Side-chain swaps in a nanobody designed against SmaPI

The target is SmaPI from Serratia: MASSLVLPSAQSLAGEWQVARGDTQCRVALRADKQPAANGYQLQDEQQCLQTLLTAPAAGWRPAPDGIALLQADGATLAFFSRDGDVYRHRIGDEDGLTLKALD

The starting nanobody, numbered sequentially along its chain, is: EVQLVESGGGVVQPGGSLRLSCAASGFTISEAVLYWYRQAAGIERELIASISSGGSTNYVDSVKGRFTISRDNSENTMYLQMNSLRAEDTGLYYCAAARYDDDGDFGYYWGQGTLVTVSS

This is the structural model for those sequences.
């Protein structure tokens, strides 16, 4: 299996993404602008949609070799999505069922 | 220059406890997000716990209430207290850190792993 632990750049992942569970979908922007206080990068959720899917507001994101983390403002990991092909699947925190997928 | 070194693994009986340590050098852990991963035989390495630079923690369901991640910034060391151990907890445990370096590059760094075996 691909055992690459190379960290993808924020530029390569930046763009529009969908976080979804069942019929609920949130469109968010993962930005390559830095957010050092959160040990990550800026996230835009203009409609404050992620609060309906997650336990707290998402304020940032961080690439990892094995996935993508969505972050609270202080850098706490709010959700971690493990890479599974073209879809990232939630593996930490509460129940499974959340997915993260790039749009376009 | 950045190094993470795990210690504290060993063989324990079910229901037992172990405390893992992750000593960092080449950076100050107070500026990093720290993680524990584990890898059982035949399974990909999985994130099990995290602690932010501000001290906020998160865990996968299978370890909640049994494992506690913590850190001591003065010792530049992260810990994983593992209680009520089960056979399914057997595996290699890795620490990891995510931080910006002095050049502003974002990095993700791994330790070498420490083996935990839970068997009767």

All structures and effects on binding described here are computed predictions, not laboratory measurements.

1. The swap S52F, in CDR2, probably makes a far worse binder. The original serine only grazes target D74, G75 and A76, and with phenylalanine the nanobody cannot be placed reliably on the target. A light contact need not mean spare room, and this target loop may lie too close to admit a ring. The starting design is kept.

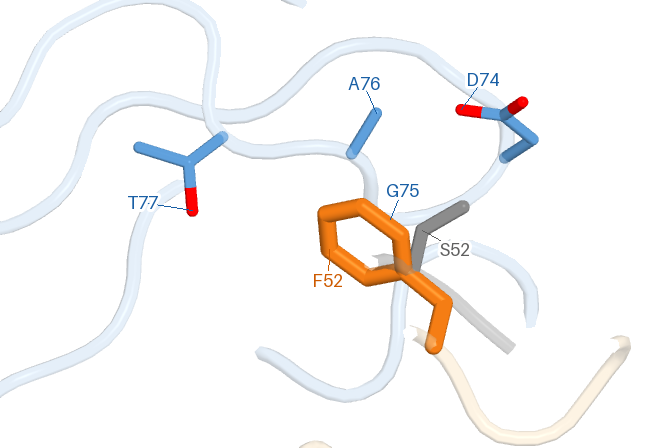
S52F is shown beside target D74, G75, A76 and T77, with the old side chain gray, the new one orange and the target residues blue. Here and below, any dashes link polar atoms that lie close in one sampled model; the text counts only contacts that most of the models share.

2. The F106S swap, in CDR3, is predicted to compromise affinity. The phenylalanine rests against target L7, N39, Y41, R62 and P63, whereas the serine variant has no dependable bound arrangement. A small hydroxyl side chain presumably cannot replace the broad nonpolar surface of the ring, and F106 stays.

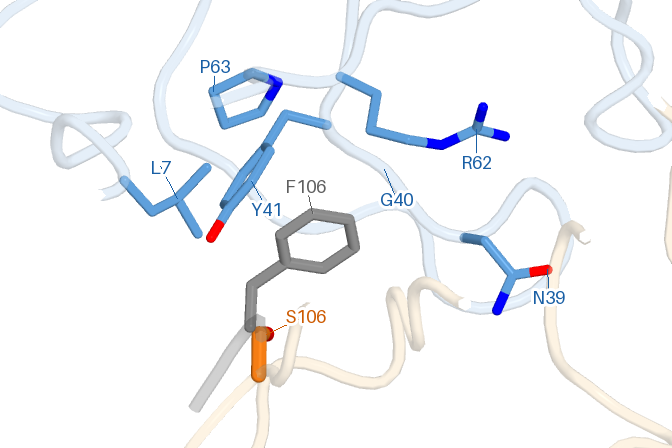
The F106S variant is laid onto the earlier design's pose, among target L7, N39, Y41, R62 and P63.

3. The V33Q variant, altered in CDR1, shows greatly reduced binding in the prediction. Valine sits against target N39 and R62. Glutamine could in principle hydrogen-bond to either, but the modelled complex becomes uncertain, which suggests that fit matters more here than matching polar neighbours. The swap is dropped.

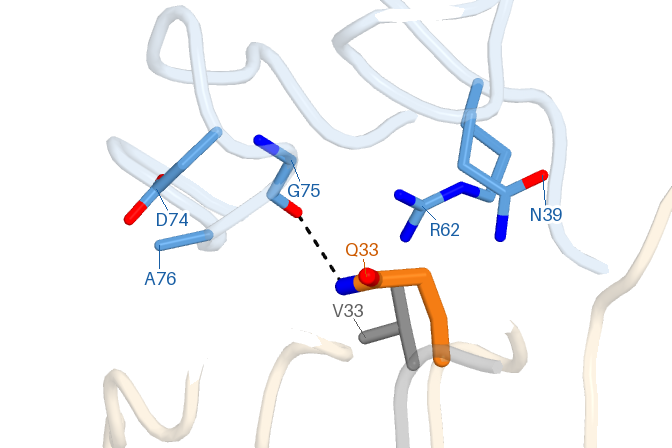
V33Q is shown with target N39, R62, D74, G75 and A76.

4. Against the best design so far, V33I is computed to be far worse. Isoleucine keeps the branched, nonpolar character of valine and adds only one carbon, yet the contact with target N39 and R62 again gives way to an unreliable placement. Since both a polar and a nonpolar replacement fare badly, size is the likely constraint. V33 is retained.

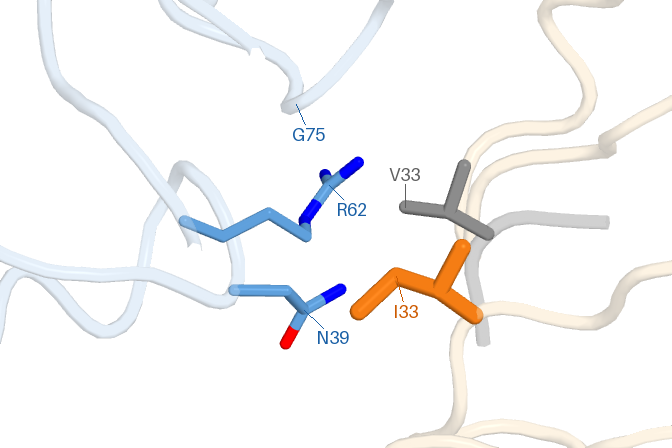
V33I is shown with target N39, R62 and G75.

5. Predicted binding after A98K, in CDR3, is far worse than that of the best design so far. Alanine just brushes target N39 and R62, and the lysine variant finds no convincing way to sit on the target. Its long side chain may crowd the site while bringing a positive charge near that of target R62. Alanine stays.

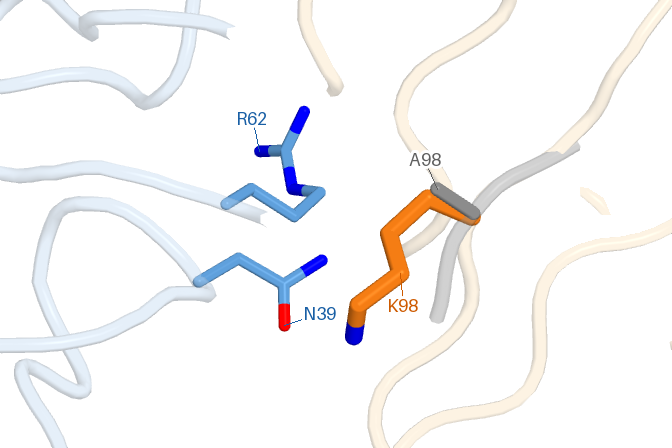
A98K is shown beside target N39 and R62.

6. S52Y probably gives a much poorer binder. In place of the serine's light touch on target D74, G75 and A76, there is no trustworthy complex to inspect. Tyrosine restores a hydroxyl yet fares like phenylalanine, so the bulk of the ring is the likelier problem. S52 is kept.

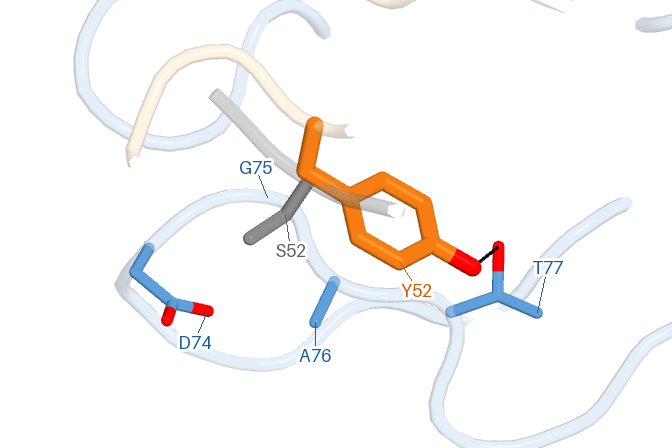
S52Y is shown beside target D74, G75, A76 and T77.

7. The F106Q swap is expected to compromise affinity severely. Without the ring lying against target L7, N39, Y41, R62 and P63, the nanobody's position is again in doubt. Both polar replacements point to a need for nonpolar packing, although the contacts do not explain why glutamine costs more than serine. The starting design remains the best design so far.

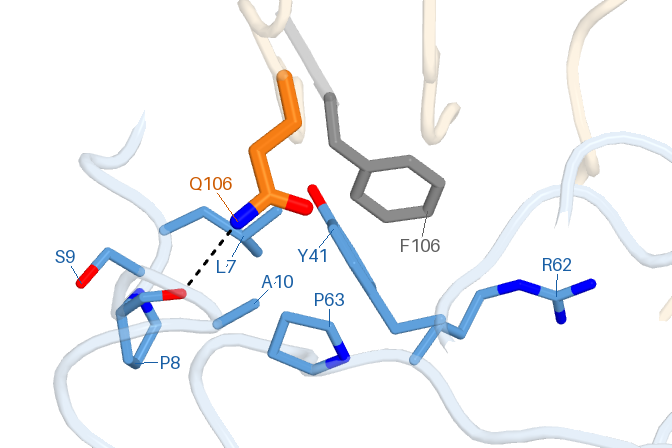
F106Q is shown with target residues including L7, Y41, R62 and P63.

8. The Y100F variant, altered in CDR3, shows improved predicted binding. Tyrosine lies against target K34, P36, N39 and G40 and hydrogen-bonds to the backbone of G40. Phenylalanine gives up that bond, keeps the packing and also reaches target Y41. The ring may settle better without its hydroxyl, and a hydrogen bond can be worth little when its partners must first shed water. Y100F is carried forward.

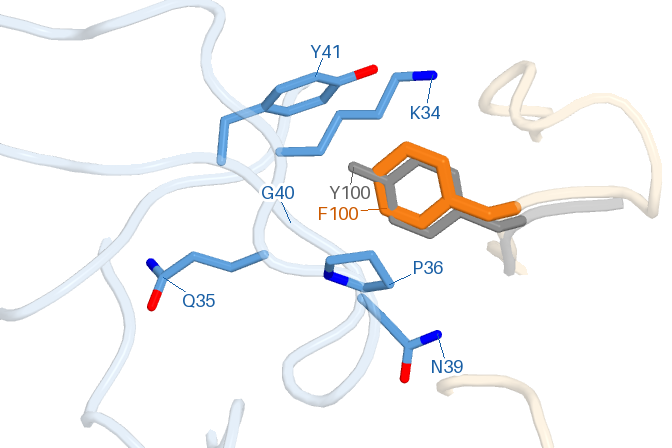
Y100F is shown among target K34, P36, N39, G40 and Y41.

9. Compared with the best design so far, N58Y in CDR2 is predicted to bind better. Asparagine makes a hydrogen bond to the backbone of target T77. Tyrosine instead lies along target T77, A79 and F80 and hydrogen-bonds to H90 and the backbone of F80. The gain plausibly comes from a ring that covers the target strand while carrying its hydroxyl to more distant partners. N58Y joins Y100F.

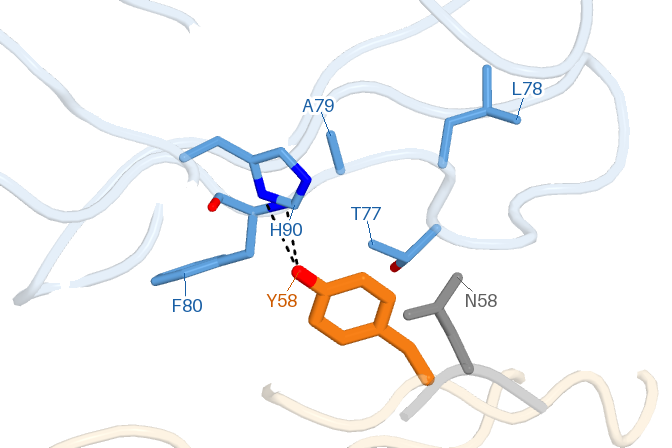
N58Y is shown with target T77, L78, A79, F80 and H90.

10. Modelled binding after Y108F, in CDR3, is better than that of the best design so far. Either ring contacts target L7, A64 and P65, a nonpolar patch that may prefer phenylalanine. The contact changes lie elsewhere: nanobody W110 gains a hydrogen bond to the backbone of target L5 and packing against P65, while nanobody Y35 loses its hydrogen bond to target R62. A small resettling of the interface may therefore contribute. Y108F is adopted alongside Y100F and N58Y.

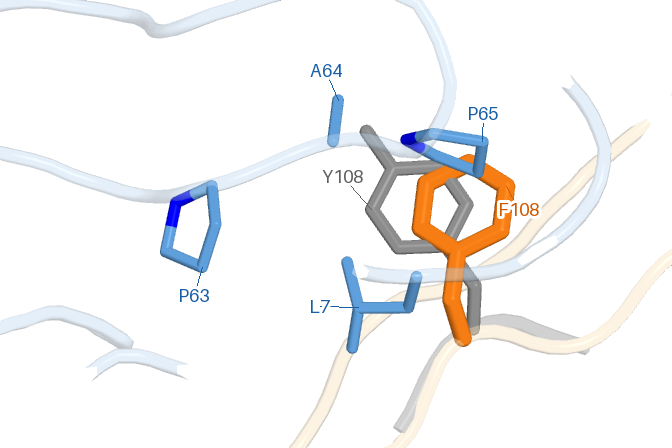
Y108F is shown with target L7, P63, A64 and P65.

11. Y58S probably makes a worse binder. In the best design so far, the tyrosine presses against target T77, A79, F80 and H90, with hydrogen bonds to H90 and the F80 backbone. Serine retains only a faint contact with T77. A hydroxyl seems of little use here without the reach and surface of the ring, and Y58 stays.

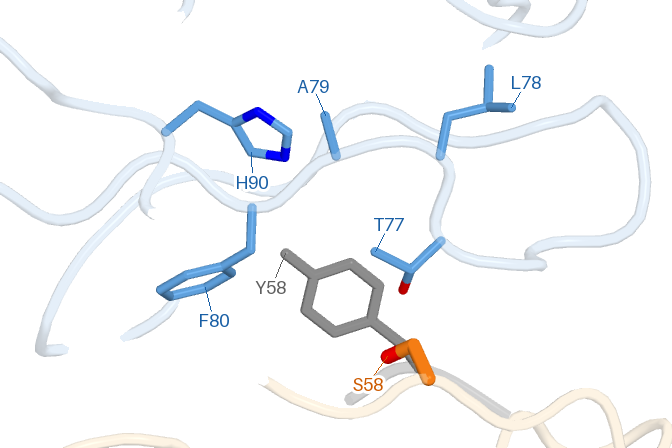
Y58S is shown with target T77, L78, A79, F80 and H90.

12. The S56R swap, in CDR2, leaves predicted affinity about the same. Arginine keeps the serine's contact with target A76 and adds a hydrogen bond to target Q72 and a salt bridge with D74. The cost of ordering a flexible side chain and stripping water from charged groups may cancel these additions. The swap is not carried forward.

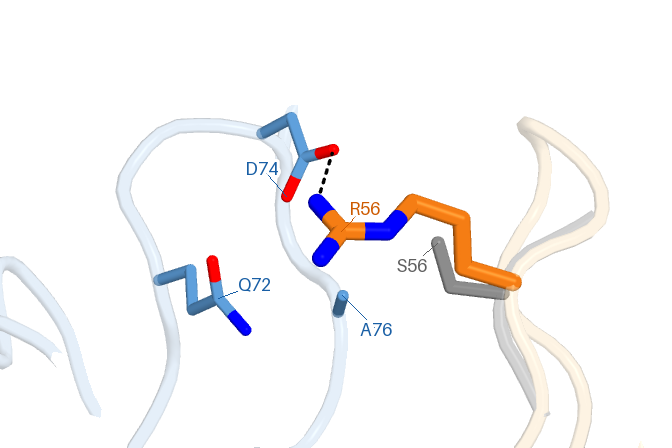
S56R is shown beside target Q72, D74 and A76.

13. The A98S variant shows essentially unchanged binding in the model. Alanine now only skims target N39, and serine makes a similarly marginal contact with target R62. Taken with the lysine trial, this suggests that the position accepts a small side chain, whether polar or not. A98 is retained.

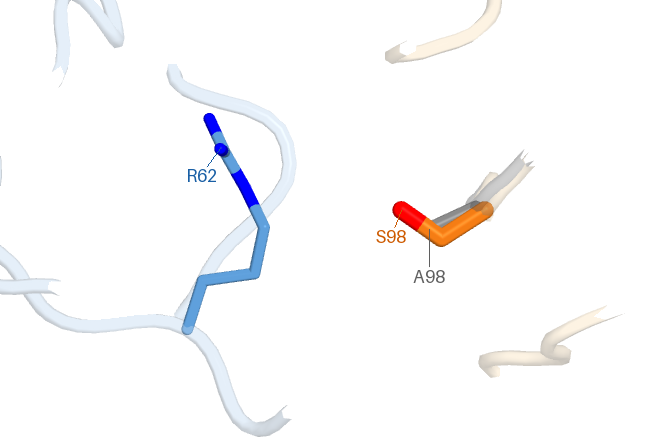
A98S is shown beside target R62.

14. Relative to the best design so far, F108I is computed to be worse. Isoleucine still meets target L7 and P65 but loses the ring's contact with A64. Elsewhere, the backbone of nanobody L47 gains a hydrogen bond to target D66, and nanobody V33 loses its packing against target N39. Nonpolar character alone appears insufficient, perhaps because a flat ring spans this patch better than a branched chain. F108 stays.

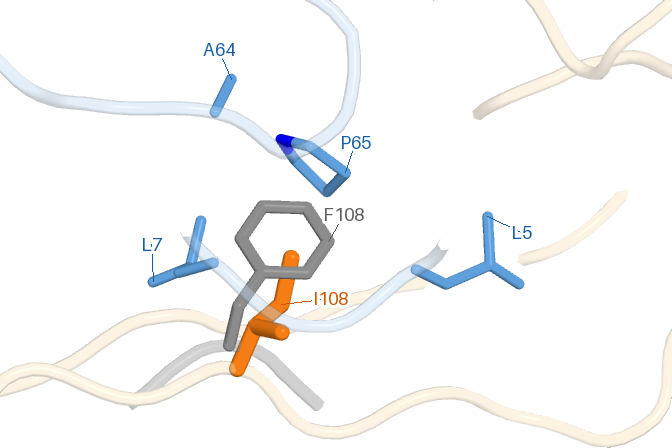
F108I is shown with target L5, L7, A64 and P65.

15. Predicted binding after S53M, in CDR2, is on par with that of the best design so far. Serine hydrogen-bonds to target N39, whereas methionine leans against target A37 and N39. The new packing seems to repay the lost bond and no more, so the serine is kept.

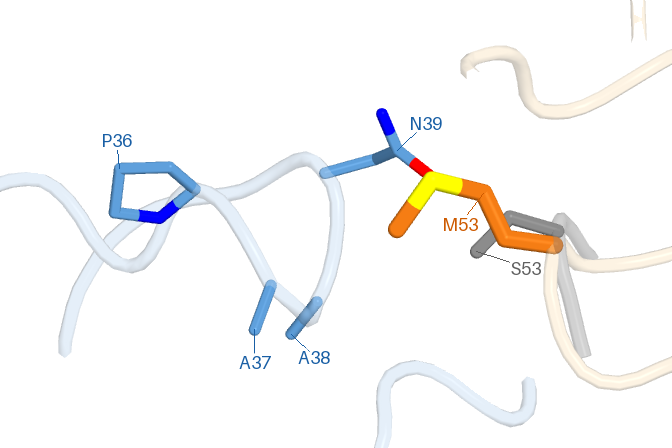
S53M is shown with target P36, A37, A38 and N39.

16. S53N is probably a neutral change for predicted binding. The serine's hydrogen bond to target N39 is exchanged for one from asparagine to the backbone of target A37. With serine, methionine and asparagine faring alike, no particular interaction appears essential at this position. S53 remains.

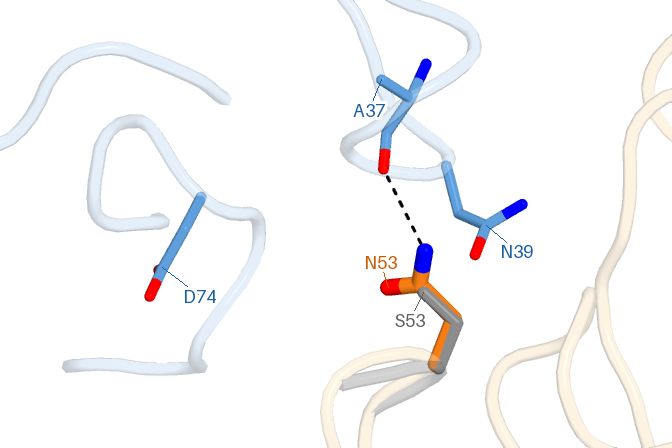
S53N is shown with target A37, N39 and D74.

The best design overall carries N58Y, Y100F and Y108F. It is predicted to bind far better than the starting nanobody, and its interface is modelled with confidence. Its sequence is: EVQLVESGGGVVQPGGSLRLSCAASGFTISEAVLYWYRQAAGIERELIASISSGGSTYYVDSVKGRFTISRDNSENTMYLQMNSLRAEDTGLYYCAAARFDDDGDFGFYWGQGTLVTVSS

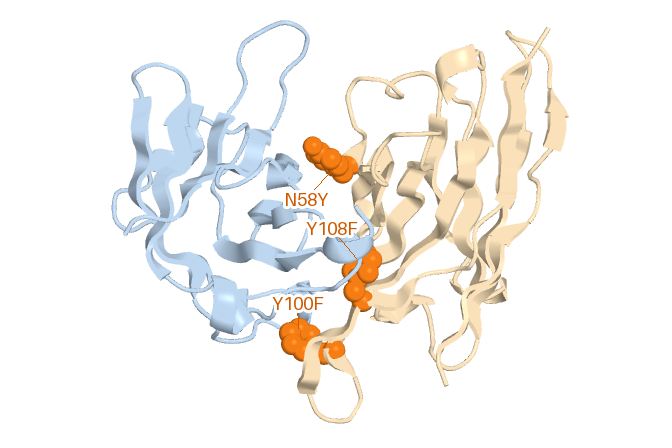
The whole final complex is shown with the target pale blue, the nanobody pale orange and the side chains that differ from the start as orange spheres.

Against SmaPI, the predictions favor an interface carried by aromatic rings. In CDR3 they favor phenylalanine at position 100, against target K34, P36 and N39 to Y41; at 106, against target L7, N39, Y41, R62 and P63; and at 108, against target L7, A64 and P65. In CDR2 they favor tyrosine at 58, where packing comes with hydrogen bonds to target H90 and the F80 backbone. The framework adds contacts that no swap tests directly, including nanobody Y37 with target D66, nanobody L47 with target F80, and nanobody W110 with target L5 and P65.

Alongside these rings, the predictions favor compact side chains on the nanobody: valine at 33, serine at 52, and alanine or serine at 98. Positions 53 and 56 tolerate the larger residues tried but gain nothing clear from them, even with a new salt bridge at 56. The changes to avoid, on these predictions, are extra bulk at 33, a ring at 52, lysine at 98, and the loss of the ring at 58, 106 or 108.